Nanobody mutations against an actinomycete DUF4097 beta strand repeat protein

The starting design is a 114-residue nanobody that sits against loops and neighbouring strands of a DUF4097 family beta strand repeat-containing protein from Actinomycetes. All structures and binding effects here are predictions from computer models, not measurements.

Target: AQGTVKLDETASAHLTLMAGDVTVGRLGGPARITTQKGDLHITEAQRGTVELTTQAGDITIGTARGVSATLDAGTAYGRVHNALTNTEGAAAGLTIRATTSYGDITARSN

Starting design: DVQLQESGGGLVQAGGSLRLSCAASGSSLSFYMQGWWRQAPGKEREFVARITNSGSTSLADSVKGRFTISIDSAENTLALQMNRLKPEDTAVYYCFAFDDEPYWGQGTQVTVSS

Modelled complex:
Amino acid sequence: AQGTVKLDETASAHLTLMAGDVTVGRLGGPARITTQKGDLHITEAQRGTVELTTQAGDITIGTARGVSATLDAGTAYGRVHNALTNTEGAAAGLTIRATTSYGDITARSN
Amino acid sequence: DVQLQESGGGLVQAGGSLRLSCAASGSSLSFYMQGWWRQAPGKEREFVARITNSGSTSLADSVKGRFTISIDSAENTLALQMNRLKPEDTAVYYCFAFDDEPYWGQGTQVTVSS
């Protein structure tokens, strides 16, 4: 289905769409969000494994204040902008995996 | 099959403007995403601007405030208005369209002289 999914706050998210944008304000735990055509945006992620996948669109994710995160990101025809500031090691409480083909990936610490 | 053809490239002095257009031909032409990428000699092809079928746009930071992407309703063509051009905007500009699979144009040269 095509459309926009907006969640202000959720403990976790598991969404699969063919088309449409997904925006999550505060994400408290793990997520797997997949679309083929659309942008994925998470304002503040807190913990767990967050997997974000699109084919045509941008992925933008911010971390909650004070959260240590790692980023595993890839795009074919875009750029990865990793602006995370608390990224040390396997002890990180948040793992971000982000994949697109025609778009950019941005991760930042809030 | 879909073919994309760019036009409007050329030589312009710094501070000047150009308008690129992209015409599509082929089967039914309904695209989820259309946009522009560019490639300067010795550099990777980089994103410039895109627009989706909902009208949502995104532009690279390097061109925000100077470039505008749109669909020309009279011509039903993709356009890129480029203002306040700088020598670093010199590149081959490629039209891009996507719906289930990607399509690329052959490119048009934009050269900005000082």
């Amino acid at each position: 289905a095509q459309g926009t999914v907006k969640l202000d706050e959720t403990a976790s998210a598991h969404l699969t769409l063919m088309a449409g944008d997904v925006t999550v304000g505060r994400l408290g735990g793990p997520a797997r969000i997949t679309t083929q055509k659309g942008d994925l945006h998470i304002t503040e992620a807190q913990r767990g494994t967050v997997e974000l996948t699109t084919q045509a669109g941008d992925i933008t994710i911010g971390t909650a204040r004070g959260v240590s995160a790692t980023l595993d990101a890839g795009t074919a025809y875009g750029r990865v902008h990793n602006a995370l500031t608390n990224t040390e090691g396997a002890a990180a409480g948040l793992t971000i995996r982000a994949t697109t083909s025609y778009g950019d990936i941005t991760a930042r610490s809030n | 099959d879909v073919q994309l053809q760019e036009s409007g490239g050329g030589l312009v002095q710094a501070g000047g403007s150009l308008r690129l257009s992209c015409a599509a031909s082929g089967s039914s032409l309904s695209f989820y995403m259309q946009g522009w990428w560019r490639q300067a000699p010795g550099k990777e092809r980089e994103f410039v601007a895109r627009i989706t079928n909902s009208g949502s746009t995104s532009l690279a930071d390097s061109v925000k405030g100077r470039f505008t992407i749109s669909i020309d309703s009279a011509e039903n063509t993709l356009a890129l208005q480029m203002n306040r051009l700088k020598p670093e905007d010199t590149a081959v500009y490629y039209c891009f369209a996507f719906d289930d699979e990607p399509y690329w144009g052959q490119g048009t040269q934009v050269t900005v002289s000082s």

Numbering is sequential along each chain, not by an antibody scheme. In CDR3, Phe98 lies against the target's Lys37, Gln55, Ala56 and Tyr102, Phe96 and Pro102 also meet that tyrosine, and Asp99 and Asp100 form salt bridges with target Lys37. In CDR1, Tyr32 and Met33 cover target Ala56, while Arg50 of CDR2 pairs with target Asp39 and Asp58. From the framework, Trp37 and Trp104 contact target Tyr77, and Glu46 pairs with target Arg79.

Each candidate is made from the best design so far, called the reference, and compared with it. Mutations are always in the binder.

The first candidate changes Phe96 to Asp and Asp99 to Asn, where Phe96 rests on target Tyr102 and Asp99 pairs with target Lys37. Its modelled interface is likely far worse than that of the reference. No reliable pose emerges. Losing the ring, the charge pair or both could be responsible.

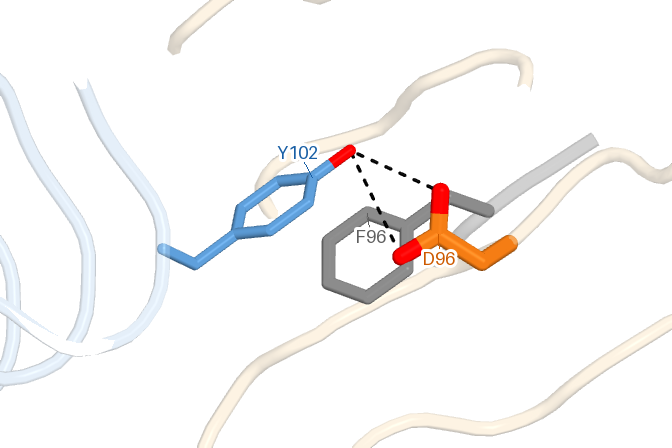
Phe96 to Asp beside target Tyr102, with the old side chain gray, the new one orange and the target blue. Dashes in these pictures mark polar contacts in a single prediction; a bond that most other predictions lack is treated as absent in the text.

Ser58 to Asn alters a CDR2 residue that only grazes target Asp58. With this mutation introduced, predicted affinity holds steady. Asn58 hydrogen bonds to that aspartate, but a neutral bond may do little more than replace one to water. The reference keeps serine.

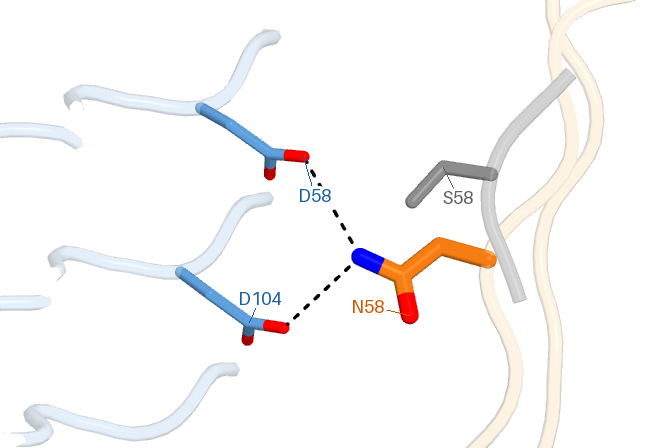
Ser58 to Asn with target Asp58 and Asp104.

Ser28 to Ile and Gln34 to Leu change two CDR1 residues with no lasting target contact. Modelled binding improves, and this candidate becomes the reference. Neither new side chain engages the target, so contacts do not explain the gain. The pair may help shape the loop, though neither mutation can be credited alone.

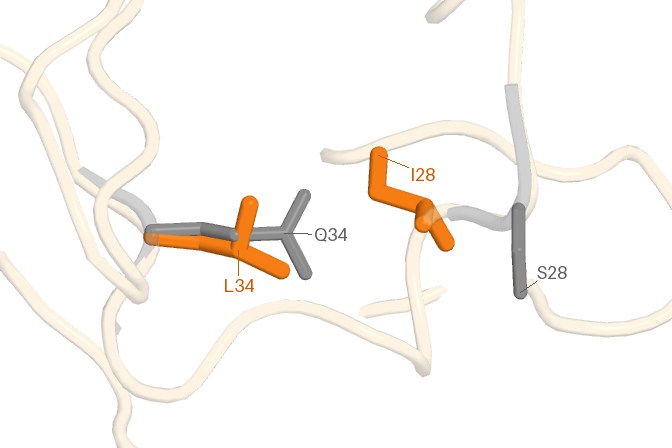
Ser28 to Ile and Gln34 to Leu, with the old binder laid onto the new pose and no target residue close enough to draw.

Ser56 to Thr adds a methyl group to a CDR2 residue that does not engage the target. Under this mutation, expected affinity stays about level. Threonine finds no partner either, and is not kept.

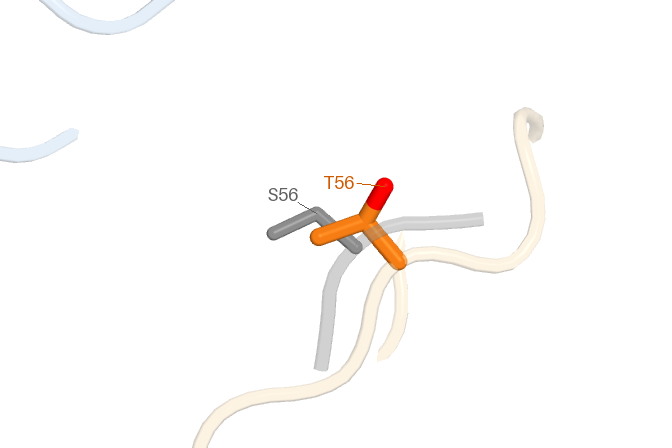
Ser56 to Thr, with no target residue close enough to draw.

Phe98 to Ile replaces the ring that, in the reference, touches target Gln36, Lys37, Gln55, Ala56 and Tyr102. The predicted interface is much poorer. The model cannot place the binder with confidence. Isoleucine is also hydrophobic, so the site probably needs the reach and flat face of the ring.

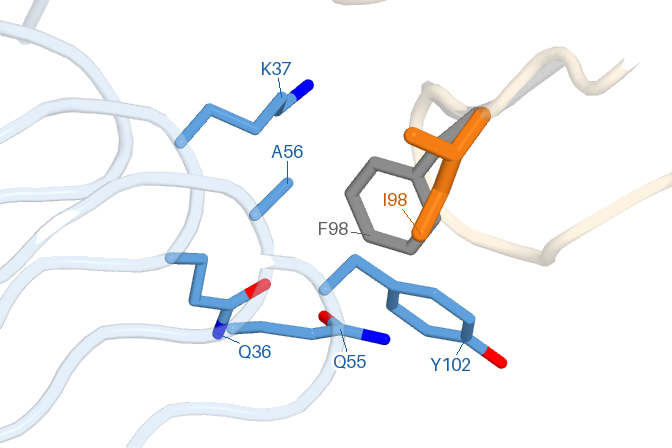
Phe98 to Ile among target Gln36, Lys37, Gln55, Ala56 and Tyr102.

Phe98 to His and Pro102 to Ser alter the same ring and the proline resting on target Tyr102. With both introduced, computed affinity falls sharply. There is no dependable pose. Histidine is smaller and more polar than phenylalanine, and serine may loosen CDR3, so either could contribute.

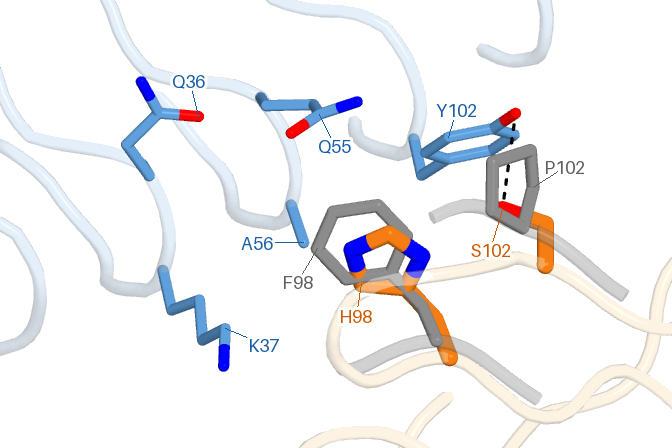
Phe98 to His and Pro102 to Ser with target Gln36, Lys37, Gln55, Ala56 and Tyr102.

Ile28 to Ser and Ser30 to Asp involve CDR1 positions with no regular hold on the target. Predicted binding deteriorates greatly against the reference. The pose becomes uncertain, which direct contacts cannot explain. The starting design docks with Ser28, casting some suspicion on the new charge at 30, but that mutation is not tested alone.

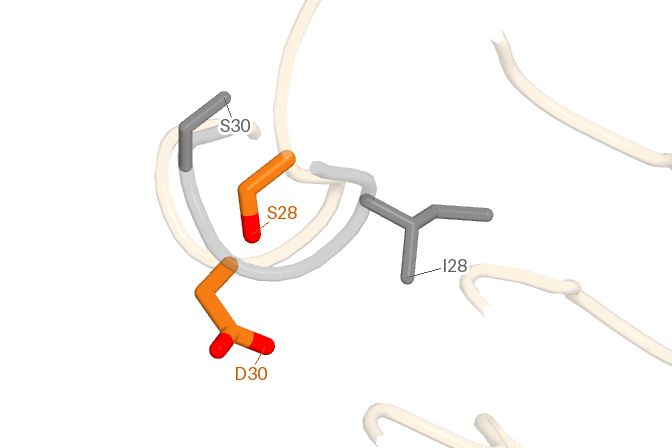
Ile28 to Ser and Ser30 to Asp laid onto the earlier design's pose, with no target residue close enough to draw.

Phe98 to Met and Pro102 to Asp again change two residues that meet target Tyr102. Under these mutations, modelled affinity goes far down. No convincing complex forms. Flexible methionine may be a poor substitute for a ring, and aspartate puts charge where proline offered a nonpolar surface; their effects cannot be separated.

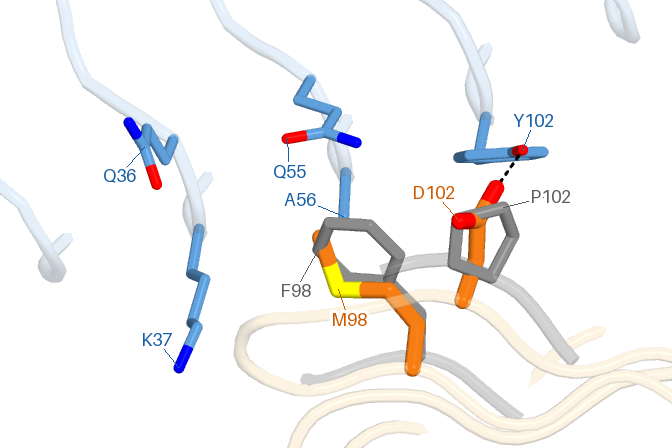
Phe98 to Met and Pro102 to Asp with target Gln36, Lys37, Gln55, Ala56 and Tyr102.

Tyr32 to Phe comes together with Phe96 to Asn. Tyr32 lies against target Lys37 and Ala56 and hydrogen bonds to the backbone of target Gly38, while Phe96 contacts target Tyr102. The computed interface is likely far worse than the reference's. The binder has no trustworthy placement, perhaps for want of the hydroxyl at 32, the ring at 96 or both.

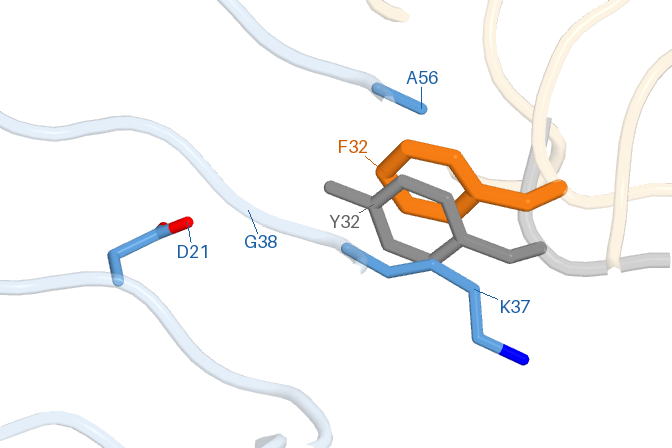
Tyr32 to Phe near target Asp21, Lys37, Gly38 and Ala56.

Phe96 to Trp enlarges the ring that rests on target Tyr102. With it introduced, predicted affinity drops steeply. The model settles on no clear pose. Aromatic character alone is apparently not enough, and the larger indole may crowd a space suited to phenylalanine.

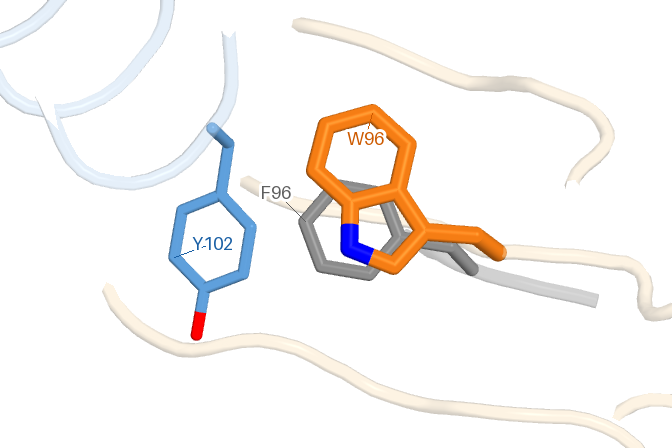
Phe96 to Trp beside target Tyr102.

Thr52 to Ile changes a CDR2 residue without a consistent target contact. Expected binding improves, and the mutation is carried forward. Ile52 makes no steady contact itself, but the salt bridge from binder Glu46 to target Arg79, seen at the start and absent from the preceding reference, returns. The benefit may come indirectly, from a small shift in how the binder sits.

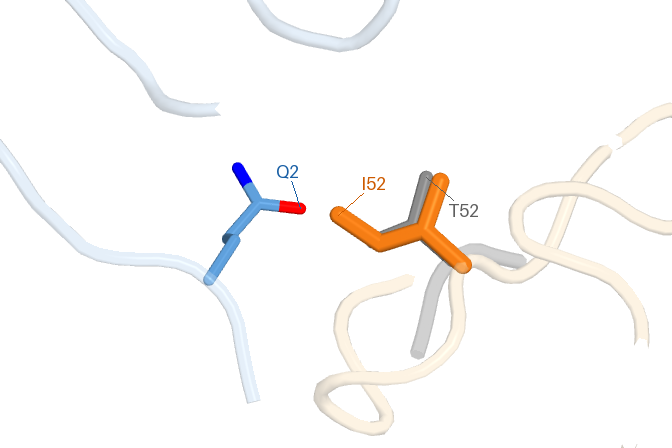
Thr52 to Ile near target Gln2.

Tyr32 to Pro removes the ring on target Lys37 and Ala56, along with the hydrogen bond to target Gly38. Under this mutation, computed affinity goes down heavily. No firm pose is found. Proline cannot cover the same surface and may also distort CDR1.

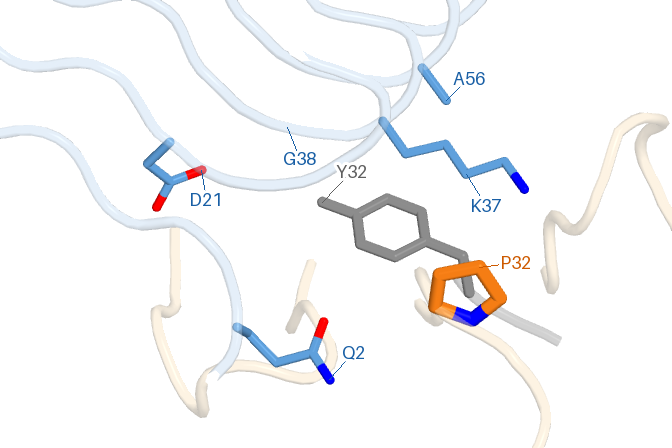
Tyr32 to Pro with target Gln2, Asp21, Lys37, Gly38 and Ala56.

Ser58 to Lys revisits a CDR2 position that has no stable target contact in the current reference. The modelled interface is likely far better, and this candidate takes over as the reference. Lys58 forms salt bridges with target Asp58 and Asp104, while binder Arg50 loses its own with Asp58. A long, positive side chain can serve both neighbouring carboxylates, which probably explains why lysine helps where the shorter, neutral asparagine does not.

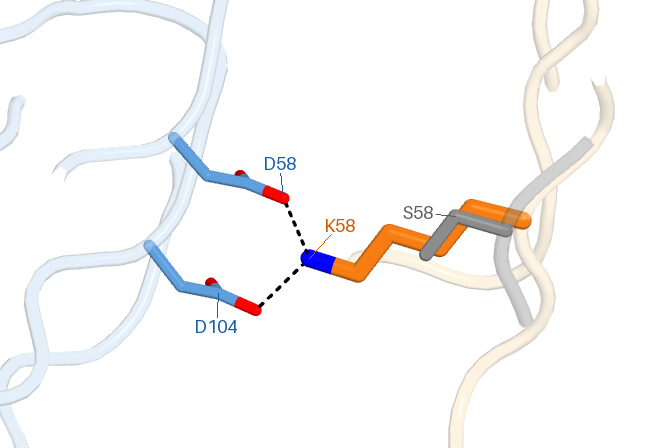
Ser58 to Lys with target Asp58 and Asp104.

Asp100 to Glu lengthens a CDR3 residue that by now only brushes target Gln36. With it introduced, predicted affinity is essentially unchanged. Glu100 skims target Gln36 and Lys37, and binder Trp37 gains contact with target Tyr102. The acid seems too peripheral for extra length to matter, and aspartate stays.

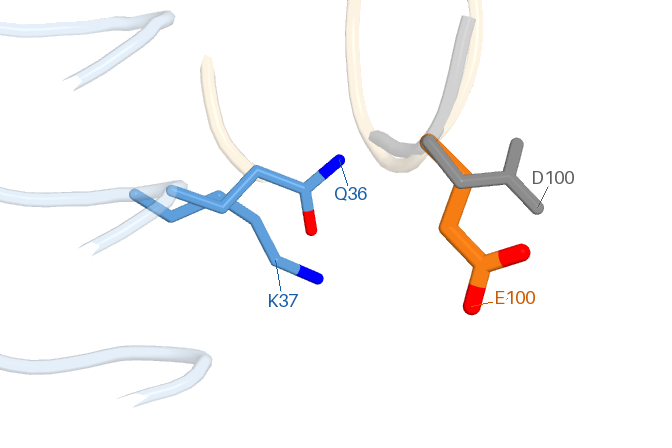
Asp100 to Glu near target Gln36 and Lys37.

Ser56 to Ile puts a hydrophobic group at a position still lacking a steady target contact. Modelled binding holds level with the reference. Like threonine, isoleucine apparently has nothing to grip here, and it is not adopted.

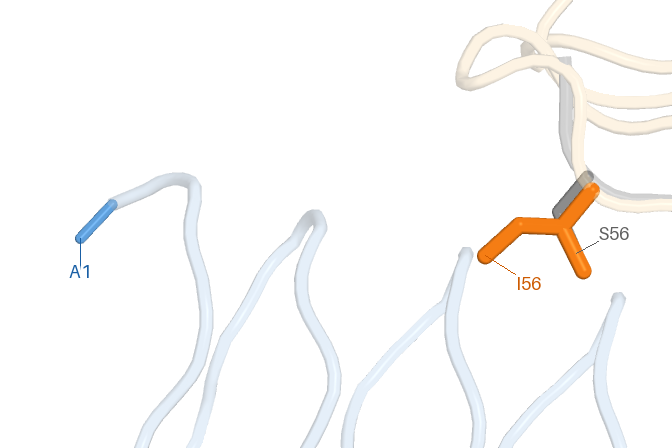
Ser56 to Ile near target Ala1.

Tyr32 to Asn and Phe98 to Arg replace two rings that share target Lys37 and Ala56, with Phe98 also reaching target Gln55 and Tyr102. Under these mutations, expected affinity declines severely. The complex has no credible pose. Lost aromatic packing and a positive charge near the target's lysine are both plausible causes.

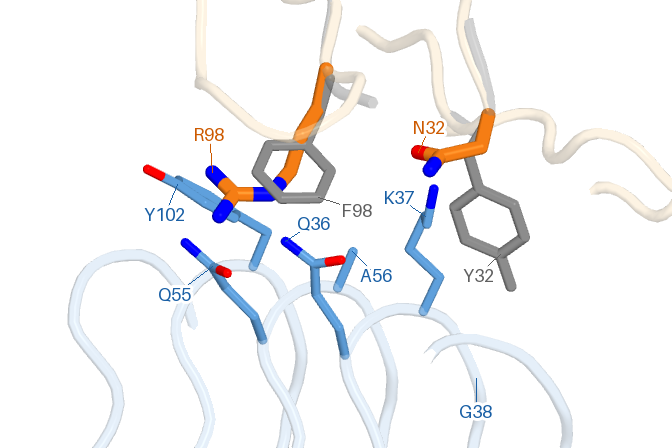
Tyr32 to Asn and Phe98 to Arg laid onto the earlier design's pose, with target Gln36, Lys37, Gly38, Gln55, Ala56 and Tyr102.

The best design overall carries Ser28 to Ile, Gln34 to Leu, Thr52 to Ile and Ser58 to Lys. It has a confidently modelled interface and is predicted to bind far better than the starting design.

Final design: DVQLQESGGGLVQAGGSLRLSCAASGSILSFYMLGWWRQAPGKEREFVARIINSGSTKLADSVKGRFTISIDSAENTLALQMNRLKPEDTAVYYCFAFDDEPYWGQGTQVTVSS

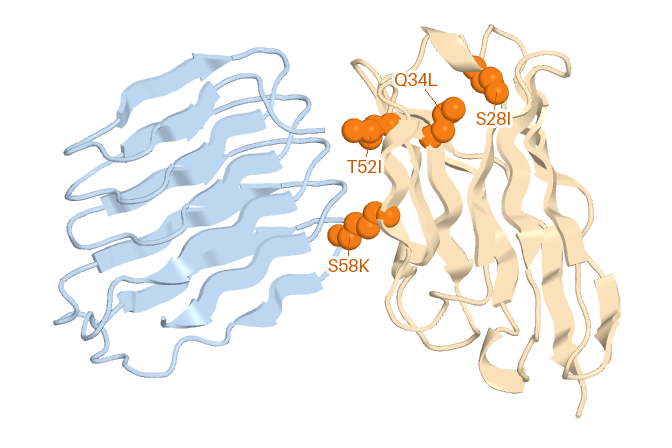
The whole final complex, with the target pale blue, the binder pale orange and side chains that differ from the start as orange spheres.

For this target, the predictions favor aromatic cover over the loops bearing Lys37, Gln55, Ala56 and Tyr102. The binder supplies it through Tyr32, Phe96 and Phe98, supported by Met33 and Pro102, while framework Trp37, Arg45 and Trp104 lie against target Tyr77. Around this core, they favor complementary charge: above all lysine at binder position 58 for the target's Asp58 and Asp104, with Asp99 facing target Lys37 and Glu46 facing target Arg79. Ile52 and the Ile28 and Leu34 pair are favored too, apparently indirectly, whereas the mutations tried at 56 and 100 make little difference.

The predictions argue against replacing the three core rings, most directly with proline at 32, tryptophan at 96 or isoleucine at 98. Mutating Asp99 or Pro102, or placing an acid at 30, also looks risky, although that evidence comes only from paired mutations.